# Tuning a nanobody against archaeal Spt5

The starting design is a nanobody that sits across strands and loops of its target, the archaeal transcription elongation factor Spt5. All structures and outcomes here are computed predictions, untested by experiment.

Target: MNELPGEGNIFAIRTTIGQEKAVAEIIERRVKGSKDIDIRAILVPETLNGYVFIEAGSLKDVLTAASGIPHVRGQVSGKVKLEDIEHFITVKSQVEMISAGDVVEVIRGPFKGERATILRVDTSKEEVVLELIESPNPIPIRVHADYVKLVERRGEEEEEEEEE

Starting nanobody: QVQLVESGGGLAQAGGSLRLSCAASGRTSSIEYVAWFRQPPGKEREFVAAGSLSSDSTYYADSVKGRFTISRDNAKNTVYLQMNSLKPEDTAVYYCAAAGAELDVGGGLNDYWGQGTQVTVSS

Predicted complex (target, then binder):
Amino acid sequence: MNELPGEGNIFAIRTTIGQEKAVAEIIERRVKGSKDIDIRAILVPETLNGYVFIEAGSLKDVLTAASGIPHVRGQVSGKVKLEDIEHFITVKSQVEMISAGDVVEVIRGPFKGERATILRVDTSKEEVVLELIESPNPIPIRVHADYVKLVERRGEEEEEEEEE
Amino acid sequence: QVQLVESGGGLAQAGGSLRLSCAASGRTSSIEYVAWFRQPPGKEREFVAAGSLSSDSTYYADSVKGRFTISRDNAKNTVYLQMNSLKPEDTAVYYCAAAGAELDVGGGLNDYWGQGTQVTVSS
């Protein structure tokens, strides 16, 4: 069971049966390529066909992310309660969305509000090693991946192009 | 492999000062970073300050910036925490920790930990 974020809303998108993973992959690519879409988790239930569940900041985020995707057949009105779908859920953790070289903001702990560069990602422990950008001789720091939020992917700054 | 021993704790009045020491012994070439953590009564252990043994790099928690200073004496294998302008909320058991590659500022998996020294600040 992947972690459940503290606050956020879960919405459902109806899909053509059998196309759930395809739709989820397109949405994931859009989220990876955009800083403006507040999608936090995408779930493809193994035992419930024809649906993809999305945790997002708002319904607008979901509609933006799903716009124009083949096999999307609409969304279910209203929010879905987590307890209603919990046993269908596989949540992709934030540690899988972060790579070395990415710029993050620390959102919990003693360095809350600081920006940092990711040095390493340890997916098995859901941890990252980072260095604070504003420190002139930074100390490498290990924190749980939930303590950071992606601000800029590696390559976007260097090339000023969107690569994914 | 490395042993860390804290000392210098005790009772202080609000506004007062204390200096803690963390003496390292054993295979001290295996450590590069030293940090202070504290555990207030009934609360989880929290980060206080960190320093490098080879550079002037330091980090401080916001709650202690401007009041606490970390320093070192490499000849004595000792790291210090100078605590000024003490407040009752600084009351805690203070621990030093050390690591070779990176510090775990959440207080989990640093390579070495001391046993702690009590600091009590009365109002």
């Amino acid at each position: 069971m992947n972690e459940l974020p503290g606050e956020g809303n879960i919405f459902a998108i109806r899909t053509t049966i059998g196309q759930e993973k395809a739709v989820a992959e397109i949405i994931e690519r859009r989220v990876k390529g955009s800083k403006d879409i507040d999608i936090r988790a995408i779930l493809v239930p193994e035992t419930l066909n024809g649906y993809v569940f999305i945790e997002a900041g708002s319904l607008k985020d979901v509609l933006t992310a799903a716009s124009g995707i083949p096999h999307v057949r609409g969304q279910v009105s209203g929010k879905v309660k987590l307890e209603d779908i919990e046993h269908f859920i596989t949540v992709k953790s934030q540690v899988e969305m972060i790579s070395a070289g990415d710029v993050v903001e620390v959102i919990r702990g003693p360095f809350k509000g600081e920006r940092a560069t990711i040095l390493r990602v340890d997916t098995s422990k859901e941890e990252v090693v980072l260095e604070l950008i504003e420190s002139p001789n930074p100390i490498p720091i290990r924190v749980h991946a939930d303590y950071v939020k992606l601000v800029e992917r590696r390559g976007e700054e260097e090339e000023e192009e969107e690569e994914e | 492999q490395v042993q860390l021993v804290e000392s210098g704790g005790g009772l202080a009045q609000a506004g007062g000062s204390l200096r803690l020491s963390c003496a390292a012994s054993g295979r001290t070439s295996s450590i590069e970073y030293v940090a202070w953590f504290r555990q207030p009564p009934g609360k989880e252990r929290e980060f206080v300050a960190a320093g490098s043994l080879s550079s002037d790099s330091t980090y401080y928690a916001d709650s202690v910036k401007g009041r606490f200073t970390i320093s070192r004496d490499n000849a004595k294998n000792t790291v210090y925490l100078q605590m000024n302008s003490l407040k009752p909320e600084d009351t805690a058991v203070y621990y030093c920790a050390a690591a070779g590659a990176e510090l775990d500022v959440g207080g989990g998996l640093n390579d070495y930990w001391g046993q702690g020294t009590q600091v009590t600040v009365s109002s």

Numbering runs sequentially along each chain, without an antibody scheme. The binder's Tyr33 (CDR1), Ser57 and Tyr59 (CDR2) gather around target Ile139, while framework Phe47 rests on target Pro110 and Phe111. CDR3 meets the target near Arg142. Each trial replaces binder residues in the parent, the best design so far.

## 1. Ser57Leu

Q: Ser57 touches target Asn137 and Ile139, hydrogen-bonding to the Asn137 backbone. Does Ser57Leu improve predicted binding over the parent?

A: No, it declines sharply. The variant has no reliable placement on the target. Leucine may be too bulky this close to the loop.

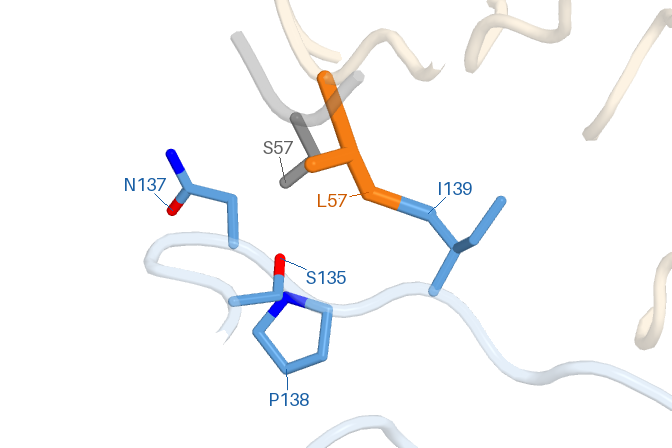
Ser57Leu beside target Asn137 and Ile139, with the old side chain gray, the new one orange and target residues blue. Throughout, dashed lines are the polar contacts of just the one model drawn; the text goes by what most predictions agree on, which may be fewer bonds.

## 2. Val105Ile

Q: Val105, in CDR3, rests against target Pro110, Phe111 and Ile141. Is predicted binding better after Val105Ile?

A: Not better; about the same. Isoleucine keeps those contacts and adds a backbone hydrogen bond with target Arg142. The patch seems to accept either branched side chain, and the parent stays.

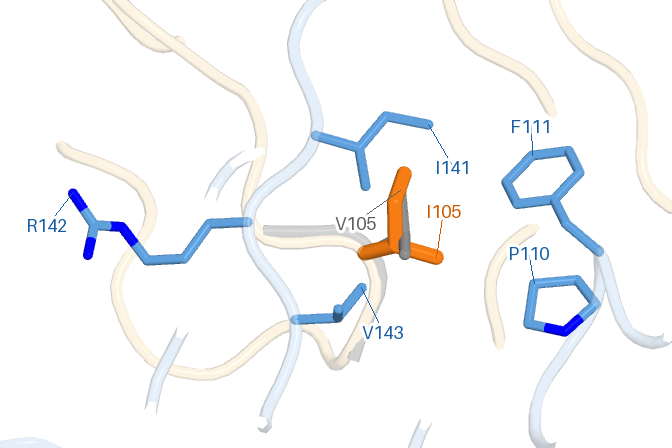
Val105Ile with target Pro110, Phe111, Ile141 and Arg142.

## 3. Tyr59Phe

Q: Tyr59 lies against target Phe111, Leu132, Ser135, Pro138, Ile139 and Ile141, and hydrogen-bonds to the Ile139 backbone. Would you expect Tyr59Phe to help the binder engage?

A: No, it should hinder engagement badly, and no dependable pose emerges. Perhaps a large ring suits this spot only when a hydroxyl satisfies the nearby backbone.

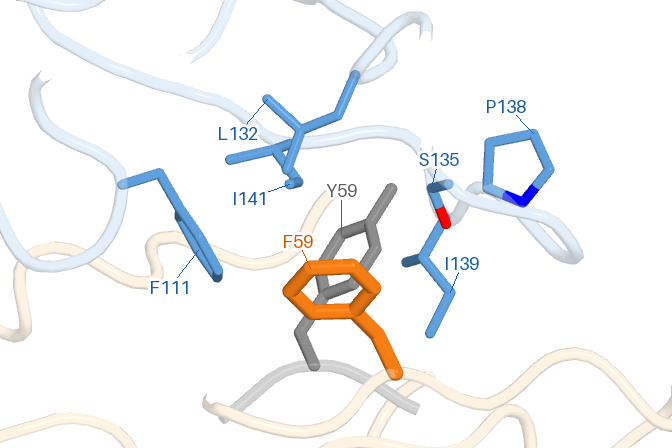
Tyr59Phe among target Phe111, Leu132, Ile139 and Ile141.

## 4. Tyr59Arg

Q: Any binding benefit from Tyr59Arg, which swaps that same ring and its hydrogen bond for a long, charged side chain?

A: None. It's a predicted liability, and the binding position becomes uncertain. A charge is probably hard to accommodate among these largely nonpolar neighbours.

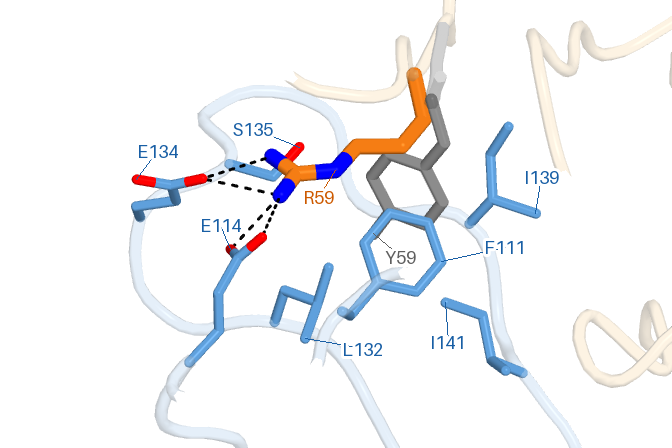
Tyr59Arg near target Phe111, Glu114, Leu132 and Ile139.

## 5. Leu103Ile

Q: Leu103, in CDR3, makes backbone-to-backbone hydrogen bonds with target Pro140 and Arg142. Does Leu103Ile improve on the parent?

A: Yes, predicted binding improves, and this becomes the parent. Those bonds persist. Binder Val105 gains a backbone bond with target Arg142 but loses Phe111, binder Tyr59 bonds to the target's Leu132 backbone, and binder Lys65 forms a salt bridge with target Glu114. Isoleucine branches next to the backbone and favors an extended shape, which may steady the pairing.

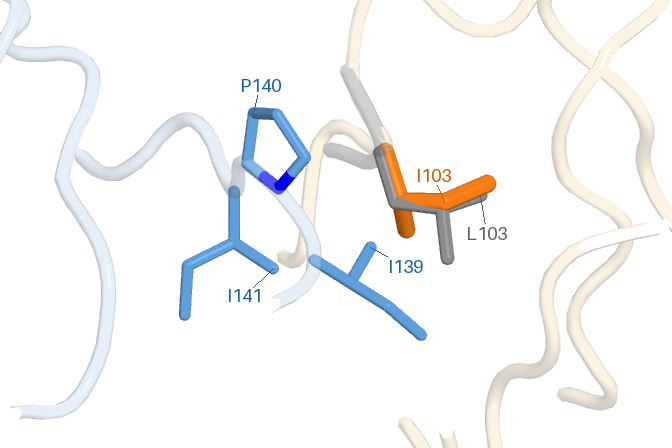
Leu103Ile alongside target Ile139, Pro140 and Ile141.

## 6. Ser57Asn/Tyr59Asn/Glu102Leu

Q: Ser57 and Tyr59 both hydrogen-bond to the target's backbone, and Glu102 forms salt bridges with target Arg120 and Arg142. Is binding better after Ser57Asn/Tyr59Asn/Glu102Leu?

A: It's predicted to be far worse, without a trustworthy pose. Leucine cannot form those salt bridges, a plausible cost, but the replacements can't be judged separately.

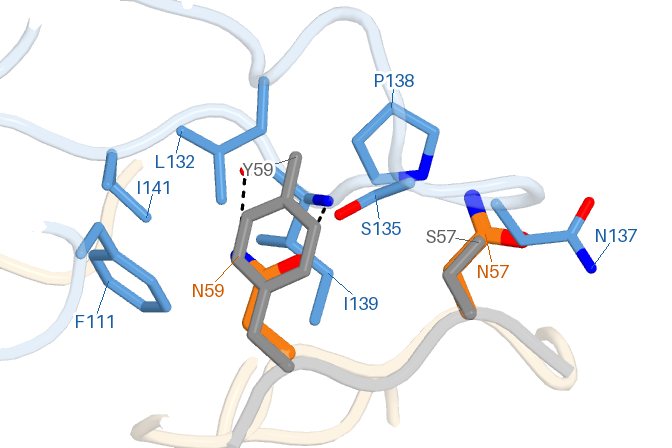
Ser57Asn and Tyr59Asn near target Phe111, Asn137 and Ile139.

## 7. Gly51Arg

Q: Gly51, in CDR2, only grazes target Ile139. Would you expect Gly51Arg to help?

A: No, modelled engagement seems unaffected, so the parent stays. Arginine also just brushes Ile139, suggesting that its extra length finds little to hold.

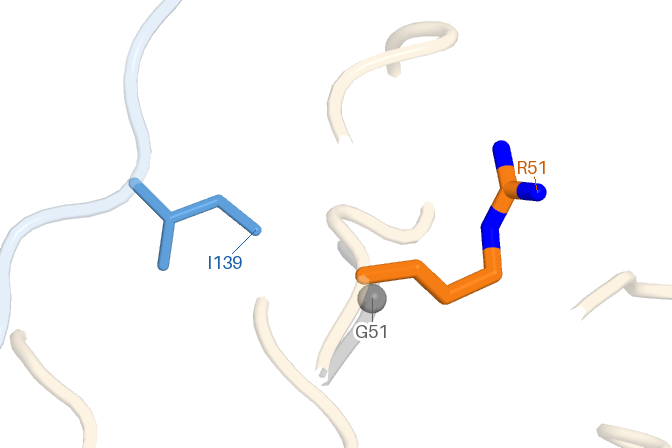
Gly51Arg near target Ile139.

## 8. Gly51Asn/Tyr59Trp/Glu102Phe

Q: Gly51 skims target Ile139, Tyr59 sits between target Phe111 and Ile139, and Glu102 pairs with the target's arginines. Any benefit from Gly51Asn/Tyr59Trp/Glu102Phe?

A: None. It's a large predicted liability, with no settled placement. Crowding by tryptophan or the missing negative charge could each be responsible.

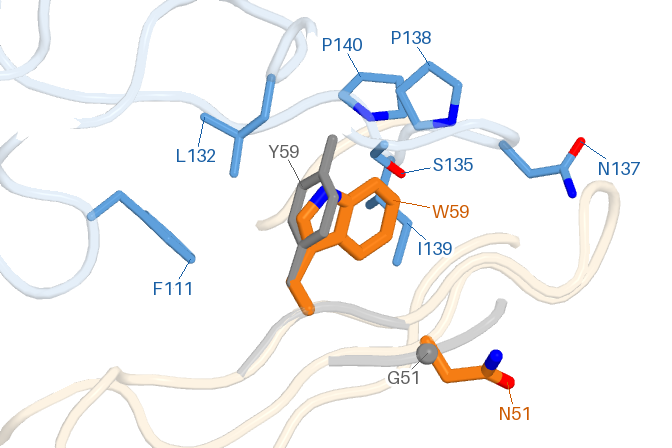
Gly51Asn and Tyr59Trp laid onto the parent's pose, near target Phe111, Leu132 and Ile139.

## 9. Tyr33Trp/Ile103Val/Asp104Gln

Q: Tyr33 leans on target Ile139 and Pro140, and Ile103 pairs with the target's backbone. Asp104 touches target Arg142, close to the like-charged Glu127. Does Tyr33Trp/Ile103Val/Asp104Gln improve binding?

A: No, predicted binding declines steeply and the pose becomes unreliable. Any relief from removing the charge repulsion seems outweighed, though by which change is unclear.

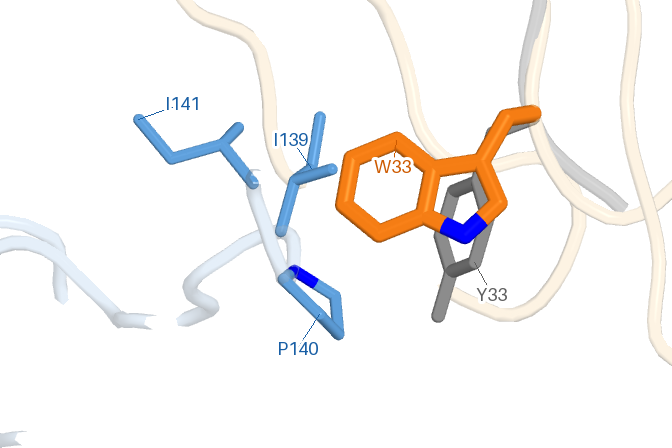
Tyr33Trp laid onto the parent's pose, beside target Ile139, Pro140 and Ile141.

## 10. Tyr59Ala

Q: Tyr59 spreads across target Phe111, Leu132, Ile139 and their neighbours, hydrogen-bonding to the Leu132 and Ile139 backbones. Is predicted binding better after Tyr59Ala?

A: Better, yes, and it is carried forward. Alanine keeps only the Phe111 contact, so the contacts don't explain the gain. The site may be tight: tyrosine's hydrogen bonds might offset a cost of bulk that alanine simply avoids. The phenylalanine and arginine trials fit that reading, although their parent still had Leu103.

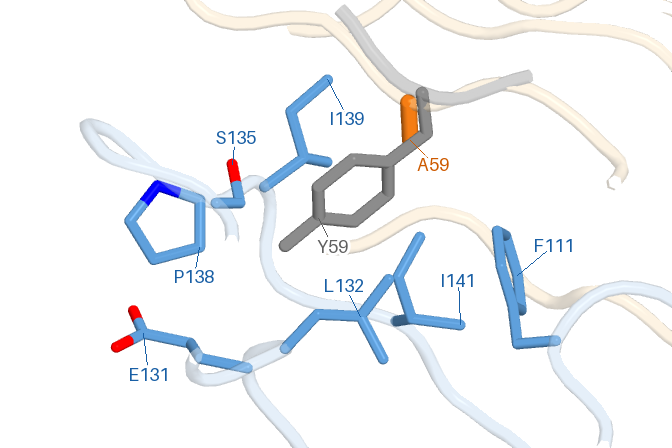
Tyr59Ala among target Phe111, Leu132, Ile139 and Ile141.

## 11. Tyr33Asn/Ser55Asp/Ser57Pro

Q: Tyr33 covers target Ile139 and Pro140, Ser55 has no steady partner, and Ser57 bonds to the target's Asn137 backbone. Would you expect Tyr33Asn/Ser55Asp/Ser57Pro to help?

A: No, it should hinder engagement greatly. Asn33 hardly reaches Ile139, Asp55 finds no partner, and Pro57 touches Asn137 and Ile139 without the hydrogen bond. Binder Val105 regains target Phe111. Losing the aromatic cover at 33 is a likely cost, but it isn't isolated.

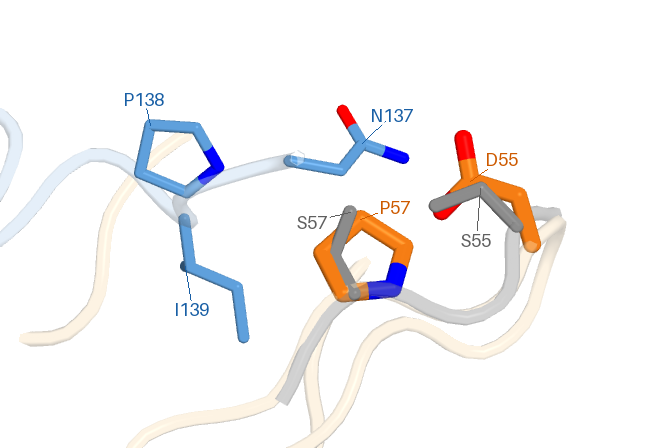
Ser55Asp and Ser57Pro by target Asn137, Pro138 and Ile139.

## 12. Gly51Leu

Q: Gly51 is still only in glancing contact with target Ile139. Any binding benefit from Gly51Leu?

A: No predicted benefit, no harm, and the parent stays. Leucine too only skims Ile139, while binder Ser52 takes over from Ser57 in resting against it. Position 51 appears tolerant but peripheral.

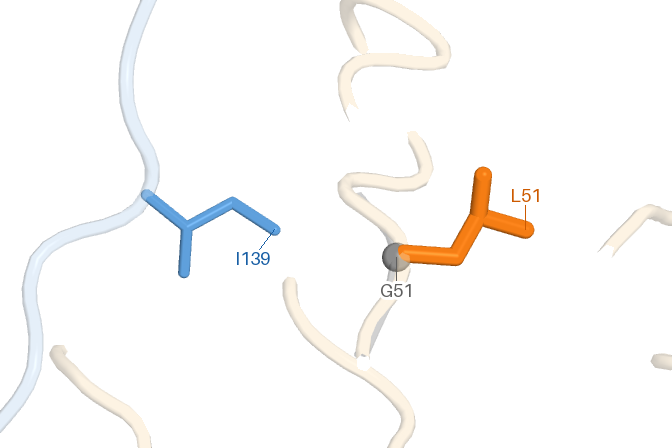
Gly51Leu near target Ile139.

## 13. Thr58Pro/Asp104Pro/Val105Thr

Q: Thr58 brushes target Ser135, Asn137 and Ile139, and Asp104 touches target Arg142. Val105 meets target Pro110 and Val143 and bonds to the Arg142 backbone. Does Thr58Pro/Asp104Pro/Val105Thr improve binding?

A: No, predicted binding falls a long way, leaving no credible pose. Prolines may distort the loops, and threonine brings a hydroxyl to a nonpolar patch. Any of these could contribute.

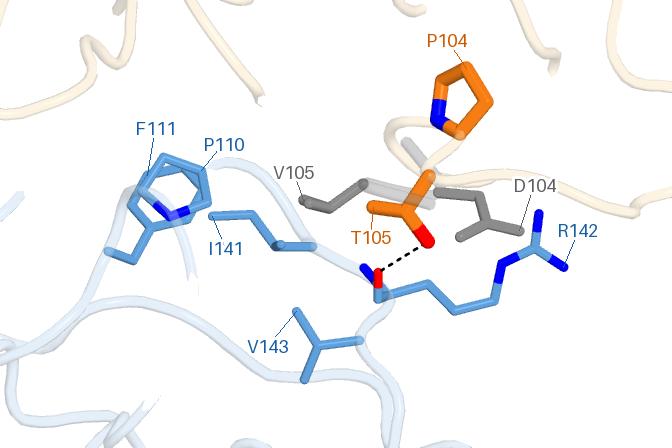
Asp104Pro and Val105Thr near target Pro110, Arg142 and Val143.

## 14. Ser57Gly/Thr58Ala/Leu109Arg

Q: Ser57 bonds to the target's Asn137 backbone, Thr58 skims the same loop, and Leu109, in CDR3, rests on target Arg142. Is predicted binding better after Ser57Gly/Thr58Ala/Leu109Arg?

A: Better, yes, and all three join the parent. Arg109 forms a salt bridge with target Glu127 and lies against Lys125 and Arg142, despite their like charges. Gly57 and Ala58 touch the loop only lightly, while binder Ala59 gains target Ile139 and binder Val105 regains target Phe111. The salt bridge may help, as may a slimmer CDR2, but the credit can't be divided.

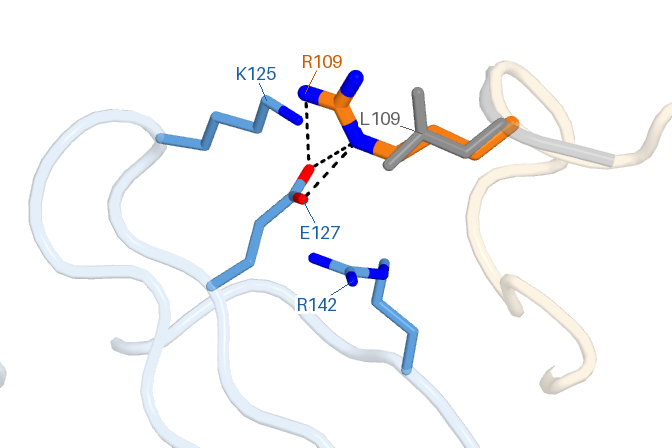
Leu109Arg with target Lys125, Glu127 and Arg142.

## 15. Ser52Phe

Q: Ser52, in CDR2, makes slight contact with target Ile139. Would you expect Ser52Phe to help?

A: No, it should hinder engagement, so the parent stays. The ring settles on Ile139, and the backbone of binder Asp56 bonds to target Asn137. However, binder Ala59 loses Ile139 and binder Val105 loses target Phe111. The added bulk probably nudges the binder off those contacts.

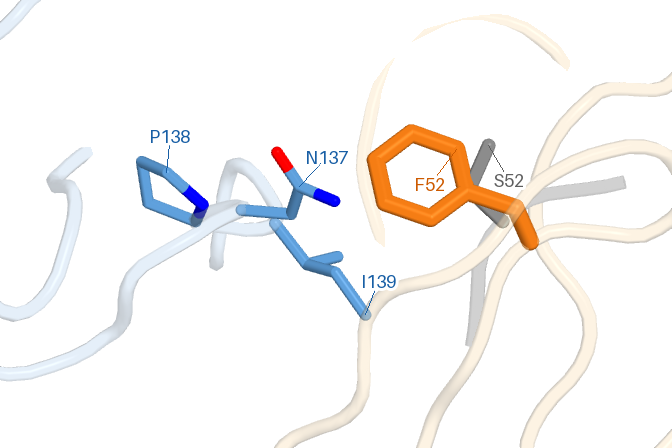
Ser52Phe beside target Asn137, Pro138 and Ile139.

## What Spt5 wants from a binder

The best design, from trial 14, carries Ser57Gly/Thr58Ala/Tyr59Ala/Leu103Ile/Leu109Arg. Its interface is confidently modelled, and it is predicted to bind far better than the start.

Final nanobody: QVQLVESGGGLAQAGGSLRLSCAASGRTSSIEYVAWFRQPPGKEREFVAAGSLSSDGAAYADSVKGRFTISRDNAKNTVYLQMNSLKPEDTAVYYCAAAGAEIDVGGGRNDYWGQGTQVTVSS

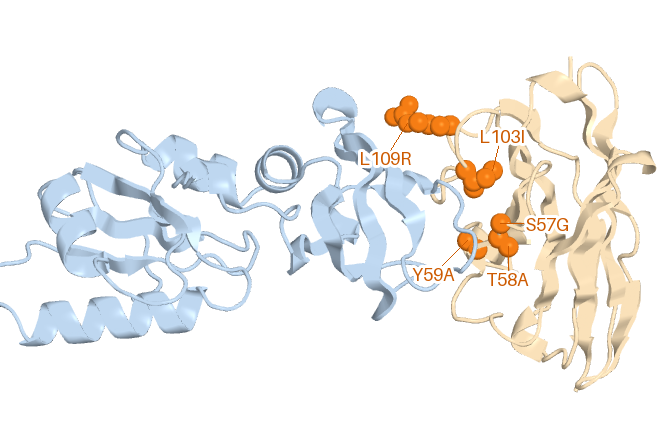
The final complex, with the target pale blue, the binder pale orange and side chains that differ from the start as orange spheres.

The predictions favor a CDR3 that pairs its backbone with target Pro140 and Arg142, with isoleucine at 103 and valine or isoleucine at 105 against target Pro110 and Phe111. Binder Tyr33 and Phe47 supply aromatic cover for target Ile139/Pro140 and Pro110/Phe111 respectively. Opposite charges complete the interface: binder Glu102 with target Arg120 and Arg142, binder Lys65 with target Glu114, and binder Arg109 with target Glu127. None of these aromatic or charged positions was tested alone.

In CDR2, the predictions favor small side chains: alanine at 59, serine at 52, and glycine and alanine at 57 and 58, a pair that arrived with Arg109. Position 51 tolerates more. They disfavor leucine at 57, phenylalanine at 52, and phenylalanine or arginine at 59, along with the tested combinations that remove Tyr33 or Glu102 or introduce prolines. Around target Ile139, leaving room appears to matter more than adding contact.